Antibody Fv design against S-adenosylmethionine decarboxylase proenzyme

The target was a bacterial S-adenosylmethionine decarboxylase proenzyme.

Target sequence (residues written without a prefix): MRAFREWLSEDESGFPPSDGEEPSLGSHLLIELYGCEPRLLEQESSVGEAMREAAVKSEATVVATSFHEFQPYGVSGAVIIQESHYTIHTWPEHGYAAVDLFYCGGTVRVHRAVEVLQERFQPVRVKFLVVRRGLQSEVHR

Starting Fv (heavy chain H:, light chain L:, each numbered sequentially): VH: QVQLVQSGAEVKKPGASVKVSCKASGYTFTFYYLHWVRQAPGQGLEWMGYISPSSGFTKYNEKFKGKATMTSDTSASTAYMELSSLRSDDTAVYYCARGTIYSPFLLIYWGQGTTVTVSS VL: DIVMTQSPSTLSASVGDRVTITCKASQSIYNYLAWYQQKPGKAPKLLISDASTLESGVPSRFSGSGSGTEFTLTISSLQPDDFATYFCQQIFSSRTTFGQGTKLEIK

Computed backbone of the complex, before any changes:
Amino acid sequence: MRAFREWLSEDESGFPPSDGEEPSLGSHLLIELYGCEPRLLEQESSVGEAMREAAVKSEATVVATSFHEFQPYGVSGAVIIQESHYTIHTWPEHGYAAVDLFYCGGTVRVHRAVEVLQERFQPVRVKFLVVRRGLQSEVHR
Amino acid sequence: QVQLVQSGAEVKKPGASVKVSCKASGYTFTFYYLHWVRQAPGQGLEWMGYISPSSGFTKYNEKFKGKATMTSDTSASTAYMELSSLRSDDTAVYYCARGTIYSPFLLIYWGQGTTVTVSS
Amino acid sequence: DIVMTQSPSTLSASVGDRVTITCKASQSIYNYLAWYQQKPGKAPKLLISDASTLESGVPSRFSGSGSGTEFTLTISSLQPDDFATYFCQQIFSSRTTFGQGTKLEIK
């Protein structure tokens, strides 16, 4: 698969790349975690801790968190950060988690958040899409 | 450049143990799973398991649970695989291999292999 | 576990021939299949990912196709360097498995 930002695996110094891209208010990573260990996706406490750690390790400032555990299992929740928010929804029965990392500002090191997600959920495969939000050419229309 | 350099060939007697090393260079060791793959003489490739060096998390092929133990030393950028209670059918070449961030099980880089021979 | 079955086990061919190797999965693995080449005494080398994506530096005479349960590796015009053993691998699940291999020999 040709991913939008595959070079992250080979260069830990920068993410996302910015050369030649239109300025924007923020970046939104839509992340697919496939083939995760189901037990790591089941409990609110462990999923919530993983998401808070992802925020902290990416150097975001955590403001609040909210997580809910579904029956028979599965977790949905968010970490509110001063730079925007990180959210997750898990499907343990499919070994799958949908994560979004929305952030602004130049201080967030989002690749560190991705590393935490991989450590905590042990996916077989990771895919993501970077969406630039609040393009300057559109914001003052 | 990414390199995985394994320890040298070993000759062991049945009942002994052996610890094979895999030293990584050219990348950040903790960002990638490290896999072990076995190939018996004249046979195909068998996936044995992997270790996530950052957390120490391991997953084993059921066939090798109790036989193989995978560890790592992040300060040395080195993974280890120990085989216990060796038998003659443990004679094989053992490879370490690394995936990618996006496809951790897609084995793009391989060590040169370590031949382990078990004979009386 | 997902069983990967390759055919044929051994294939004899001449330089210039078109060669096809098949790999069958015991259940759908979508397109999550890789192909490797291995020469005697050497580690395997990744050729193809995602069933059809050619890895950097791999000659264009190699191609892959298929999805679901049946996959093929094709060499359009066999070269002397291509005589080797070829393995498929499913990377659909965390319990990844290899096919048993296909040995490609000079005729």

All structures and binding effects described here were predicted, not measured.

Round 1 paired H:P104L in CDR-H3 with L:S94R in CDR-L3. The proline rested against V124, and the serine grazed G35, E37 and V124. The variant ranked far better and became the parent sequence. H:L104 contacted Q118 and P123 and formed a backbone hydrogen bond with V124, plausibly because leucine has the amide hydrogen that proline lacks. L:R94 formed a salt bridge with E37 and hydrogen-bonded to the G35 and Q122 backbones. Either swap could have supplied the gain.

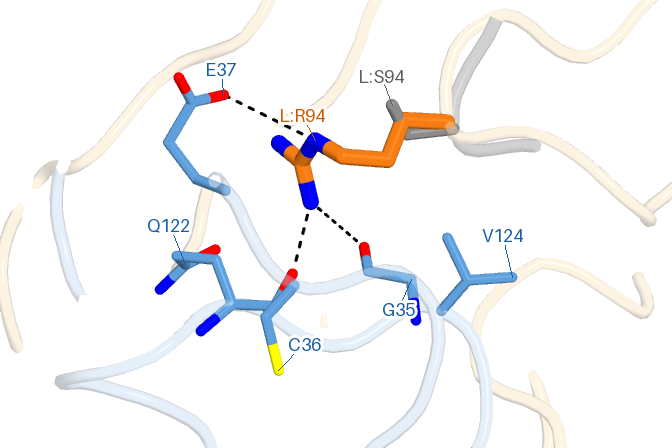
L:S94R beside G35, E37, Q122 and V124, with the old side chain gray, the new one orange and target residues blue. Only one of the repeated predictions is pictured each time, with dashes for its possible hydrogen bonds; the text follows the consensus of the predictions, so the two can differ.

Round 2 tried H:L104F with L:Y32W in CDR-L1. The leucine touched Q118, P123 and the V124 backbone, and the tyrosine lay against R125. The modelled interface deteriorated sharply. H:F104 kept the backbone bond but leaned on V124 and V126, while L:W32 added Y34. The pose shifted, and hydrogen bonds to E115 and Q122 disappeared, suggesting that the larger rings fitted poorly.

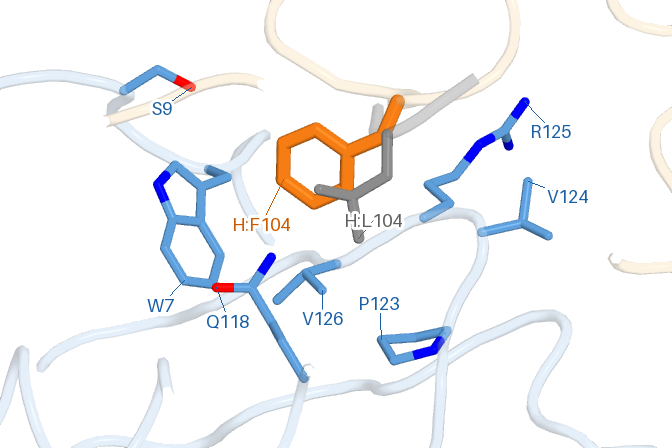
H:L104F with Q118, P123, V124 and V126.

Round 3 made one swap, H:S54R, at a CDR-H2 serine that touched E119. It was predicted to strengthen binding and was kept. The arginine still met E119 and added a salt bridge with E115. A long, positive side chain probably suited this acidic helix face well enough to outweigh the hydrogen bonds lost from H:T30 and H:S52.

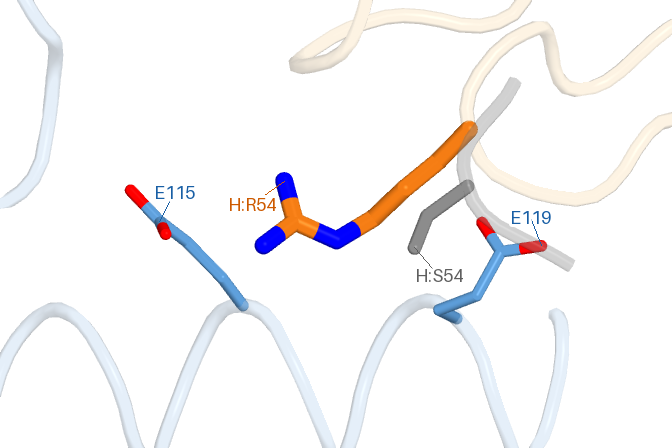
H:S54R with E115 and E119.

Round 4 combined H:S55N and H:F57S in CDR-H2. H:S55 hydrogen-bonded to E119, and H:F57 covered E37 and Q122. This pair ranked far worse. The variant could not be placed reliably on the target, so there were no new contacts to explain the result.

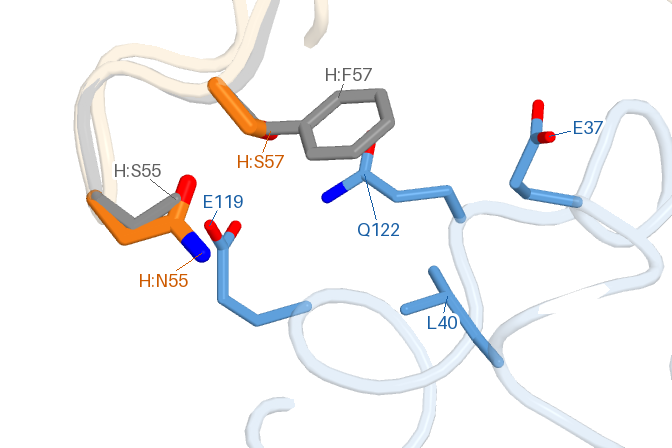
H:S55N and H:F57S, laid onto the parent's pose, with E37, L40, E119 and Q122.

Round 5 introduced H:I101F and H:Y102T in CDR-H3. The isoleucine only brushed S9 and Q118, while the tyrosine met E6, V126 and F128. The variant was predicted to bind more tightly and became the parent sequence. H:F101 settled among W7, D11, E12, F15 and V114. H:T102 retained the backbone bond with V126 and added a hydrogen bond to the W7 backbone. The new ring likely filled a partly hydrophobic site, perhaps helped by its smaller neighbor, but neither swap was tested alone.

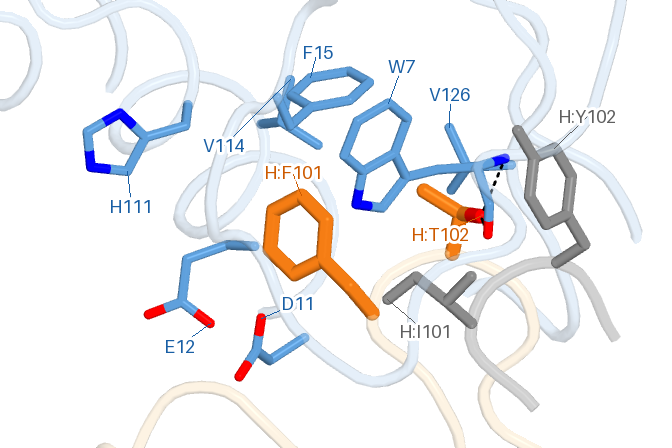
H:I101F and H:Y102T among W7, D11, E12, F15, V114 and V126.

Round 6 brought H:F31T in CDR-H1 and H:S103R in CDR-H3. The phenylalanine touched E12 and E115, and the serine skimmed V124 and R125. The pair was computed to be favorable and was carried forward. H:T31 kept the E115 contact, while H:R103 reached L8 and hydrogen-bonded to its backbone. Elsewhere, H:F57 gained L40 and H:F101 gained E115. These additions may explain the gain, though it could not be assigned to either swap.

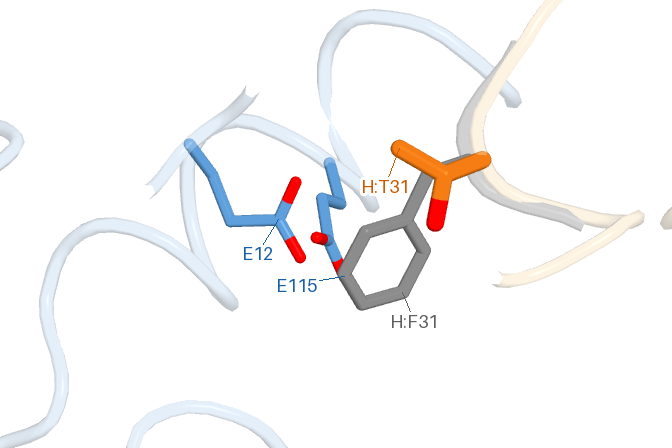
H:F31T with E12 and E115.

Round 7 tested H:R54S with H:F105M in CDR-H3. The arginine paired with E115, and the phenylalanine sat against V124. Binding was predicted to weaken greatly. H:S54 scarcely reached the helix, H:M105 had no lasting target contact, and H:S55 lost its backbone bond to E119. Removing the salt bridge probably hurt, consistent with round 3, and uncovering V124 may have added to the cost.

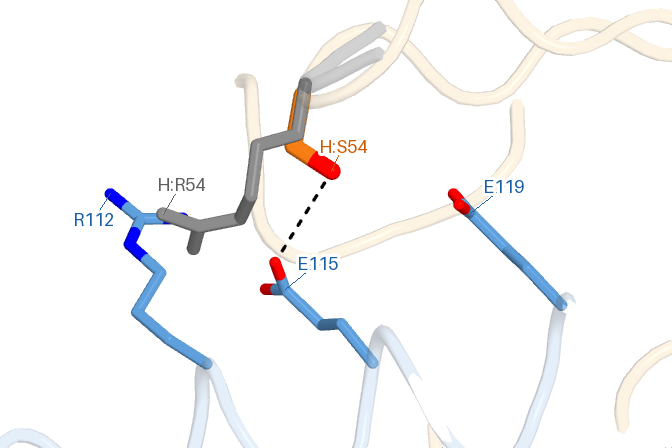
H:R54S with R112, E115 and E119, the parent laid onto the new pose.

Round 8 joined H:S55N to H:Y109N in CDR-H3. The serine's backbone bonded to E119, and the tyrosine lay against E10 and hydrogen-bonded to it. The variant ranked far worse than the parent sequence. Its position on the target was too uncertain for contacts to reveal why.

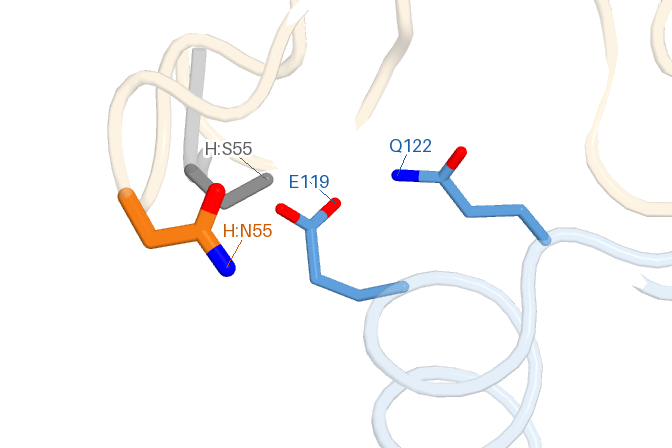
H:S55N with E119 and Q122.

Round 9 combined H:S55N with H:T100Y in CDR-H3. The serine contacted E119 and the threonine E10. The result was computed to be strongly unfavorable. H:Y100 spread over L8, S9 and E10, but H:N55 nearly let go of E119, and H:Y33, H:S52 and H:F57 lost contacts with P123, Q122 and E37, respectively. Disturbance around CDR-H2 seemed to outweigh the gains, which included a salt bridge from H:K59 to E37.

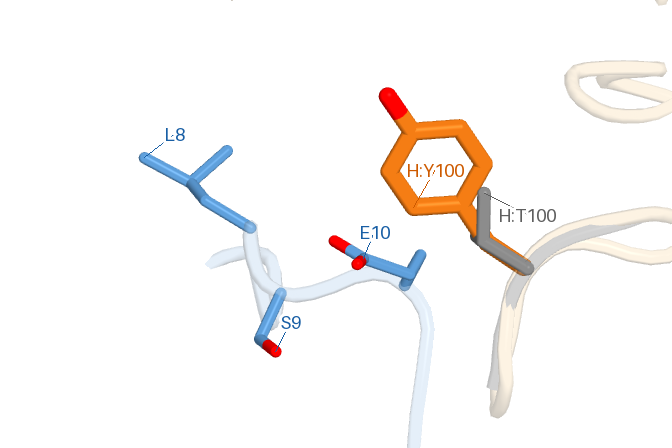
H:T100Y with L8, S9 and E10.

Round 10 applied H:F57R and L:Y32G. The phenylalanine covered E37, L40 and Q122, while the tyrosine lay along R125 and K127, hydrogen-bonding to the latter. The variant was predicted to bind much more weakly. H:R57 formed a salt bridge with E119 and a hydrogen bond with Q122 but left E37 and L40. H:G32's role could not be filled by glycine on the light chain, as L:G32 held no steady contact, and the pose moved. New polar bonds apparently could not replace the lost aromatic surfaces.

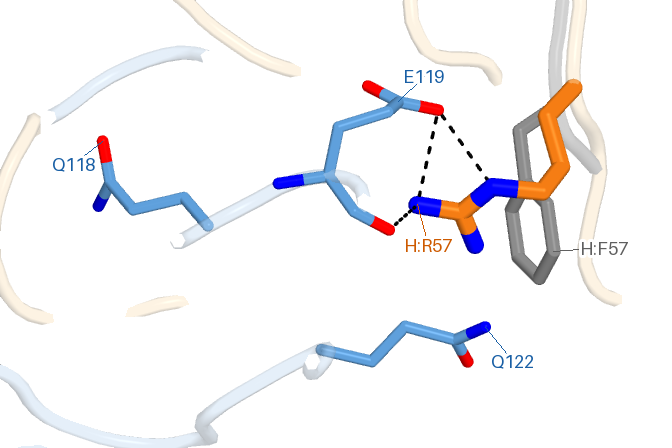
H:F57R with Q118, E119 and Q122, the parent laid onto the new pose.

Round 11 made the swaps H:F105M and L:Y32E, replacing the ring on V124 and the ring along R125 and K127. The modelled interface deteriorated markedly. L:E32 formed a salt bridge with R125 but no longer held K127, and H:M105 only grazed V124. The backbone bond from L:F92 to R125 also vanished. Charge pairing was probably insufficient to offset the lost packing.

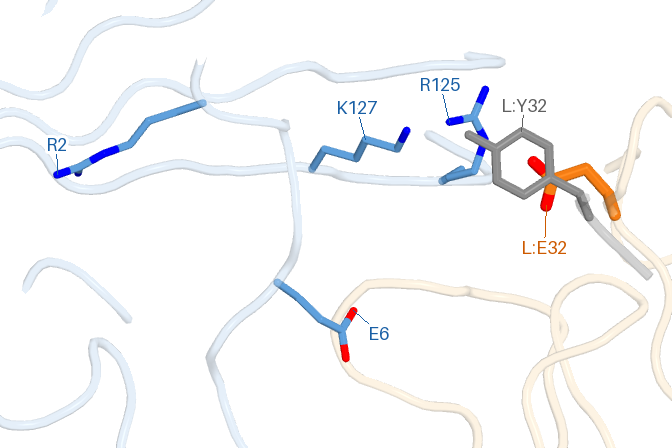
L:Y32E with R2, E6, R125 and K127.

Round 12 paired H:Y33N in CDR-H1 with L:Y32G. H:Y33 rested on Q122 and bonded to the P123 backbone, and L:Y32 met R125 and K127. This variant ranked worse. H:N33 hydrogen-bonded to Q122 but lost P123, L:G32 was disengaged, and L:F92 again lost its bond to R125. The replacements were likely too short to do the tyrosines' work.

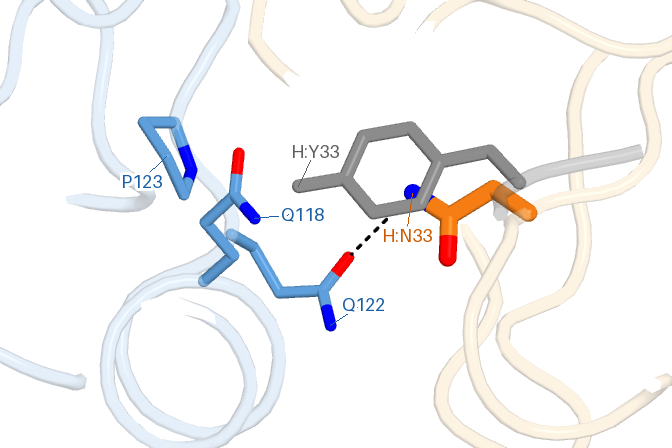
H:Y33N with Q118, Q122 and P123.

Round 13 tried H:Y32H in CDR-H1 with H:S55D. This tyrosine touched D11 and hydrogen-bonded to E12, while the serine held E119. The swaps were predicted to weaken binding substantially. H:H32 only brushed E10, and H:D55 kept no stable contact. Repulsion between the aspartate and E119 was a plausible cause, as was histidine's shorter reach.

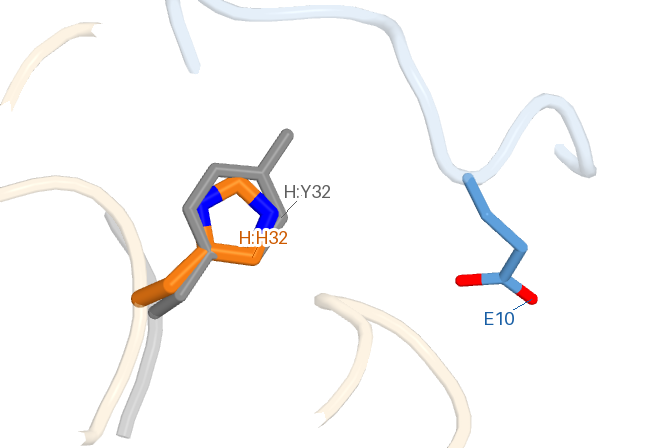
H:Y32H with E10, the parent laid onto the new pose.

Round 14 tested H:F57Q alone, at the ring touching E37, L40 and Q122. It ranked far worse. The glutamine offered only a hydrogen bond to Q122, while H:Y32 lost D11 and E12, and H:Y33 lost its packing against Q122. The phenylalanine probably both covered its own patch and steadied the placement of CDR-H1.

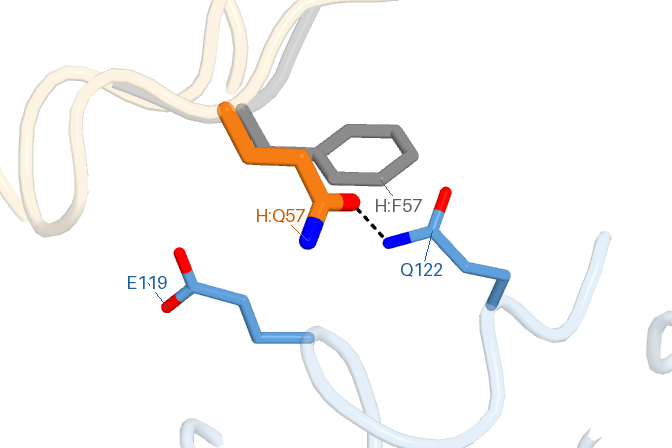
H:F57Q with E119 and Q122, the parent laid onto the new pose.

The best design was the parent sequence from round 6, carrying H:F31T, H:S54R, H:I101F, H:Y102T, H:S103R, H:P104L and L:S94R. It ranked far better than the start, and its interface was predicted with confidence.

Final Fv: VH: QVQLVQSGAEVKKPGASVKVSCKASGYTFTTYYLHWVRQAPGQGLEWMGYISPRSGFTKYNEKFKGKATMTSDTSASTAYMELSSLRSDDTAVYYCARGTFTRLFLLIYWGQGTTVTVSS VL: DIVMTQSPSTLSASVGDRVTITCKASQSIYNYLAWYQQKPGKAPKLLISDASTLESGVPSRFSGSGSGTEFTLTISSLQPDDFATYFCQQIFSRRTTFGQGTKLEIK

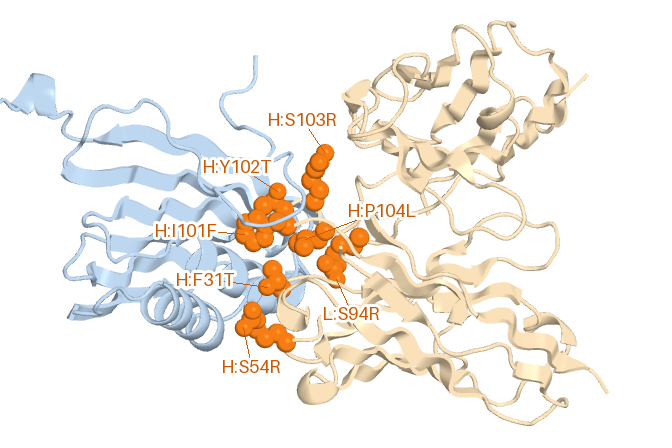
The final complex, with the target pale blue, the binder pale orange and side chains that differ from the start as orange spheres.

Against this target, the predictions favored a CDR-H3 that paired its backbone with V124 and V126 through H:L104 and H:T102, set the aromatic H:F101 among W7, F15 and V114, and reached L8 with H:R103. They also favored arginines facing acidic residues, H:R54 at E115 and L:R94 at E37. Around these, the preferred side chains were aromatic: H:F57 over E37, L40 and Q122, H:Y33 at Q122 and P123, H:F105 at V124, H:Y32 and H:Y109 along E10 to E12, and L:Y32 along R125 and K127. Only H:R54 and H:F57 were supported by single swaps, so the other preferences were less certain.

The predictions argued for keeping the small serine at H:55, since every variant with asparagine or aspartate there ranked far worse, though each carried another swap. They argued against enlarging H:L104 and L:Y32 together, and against giving up the retained aromatic contacts merely to gain a hydrogen bond or salt bridge.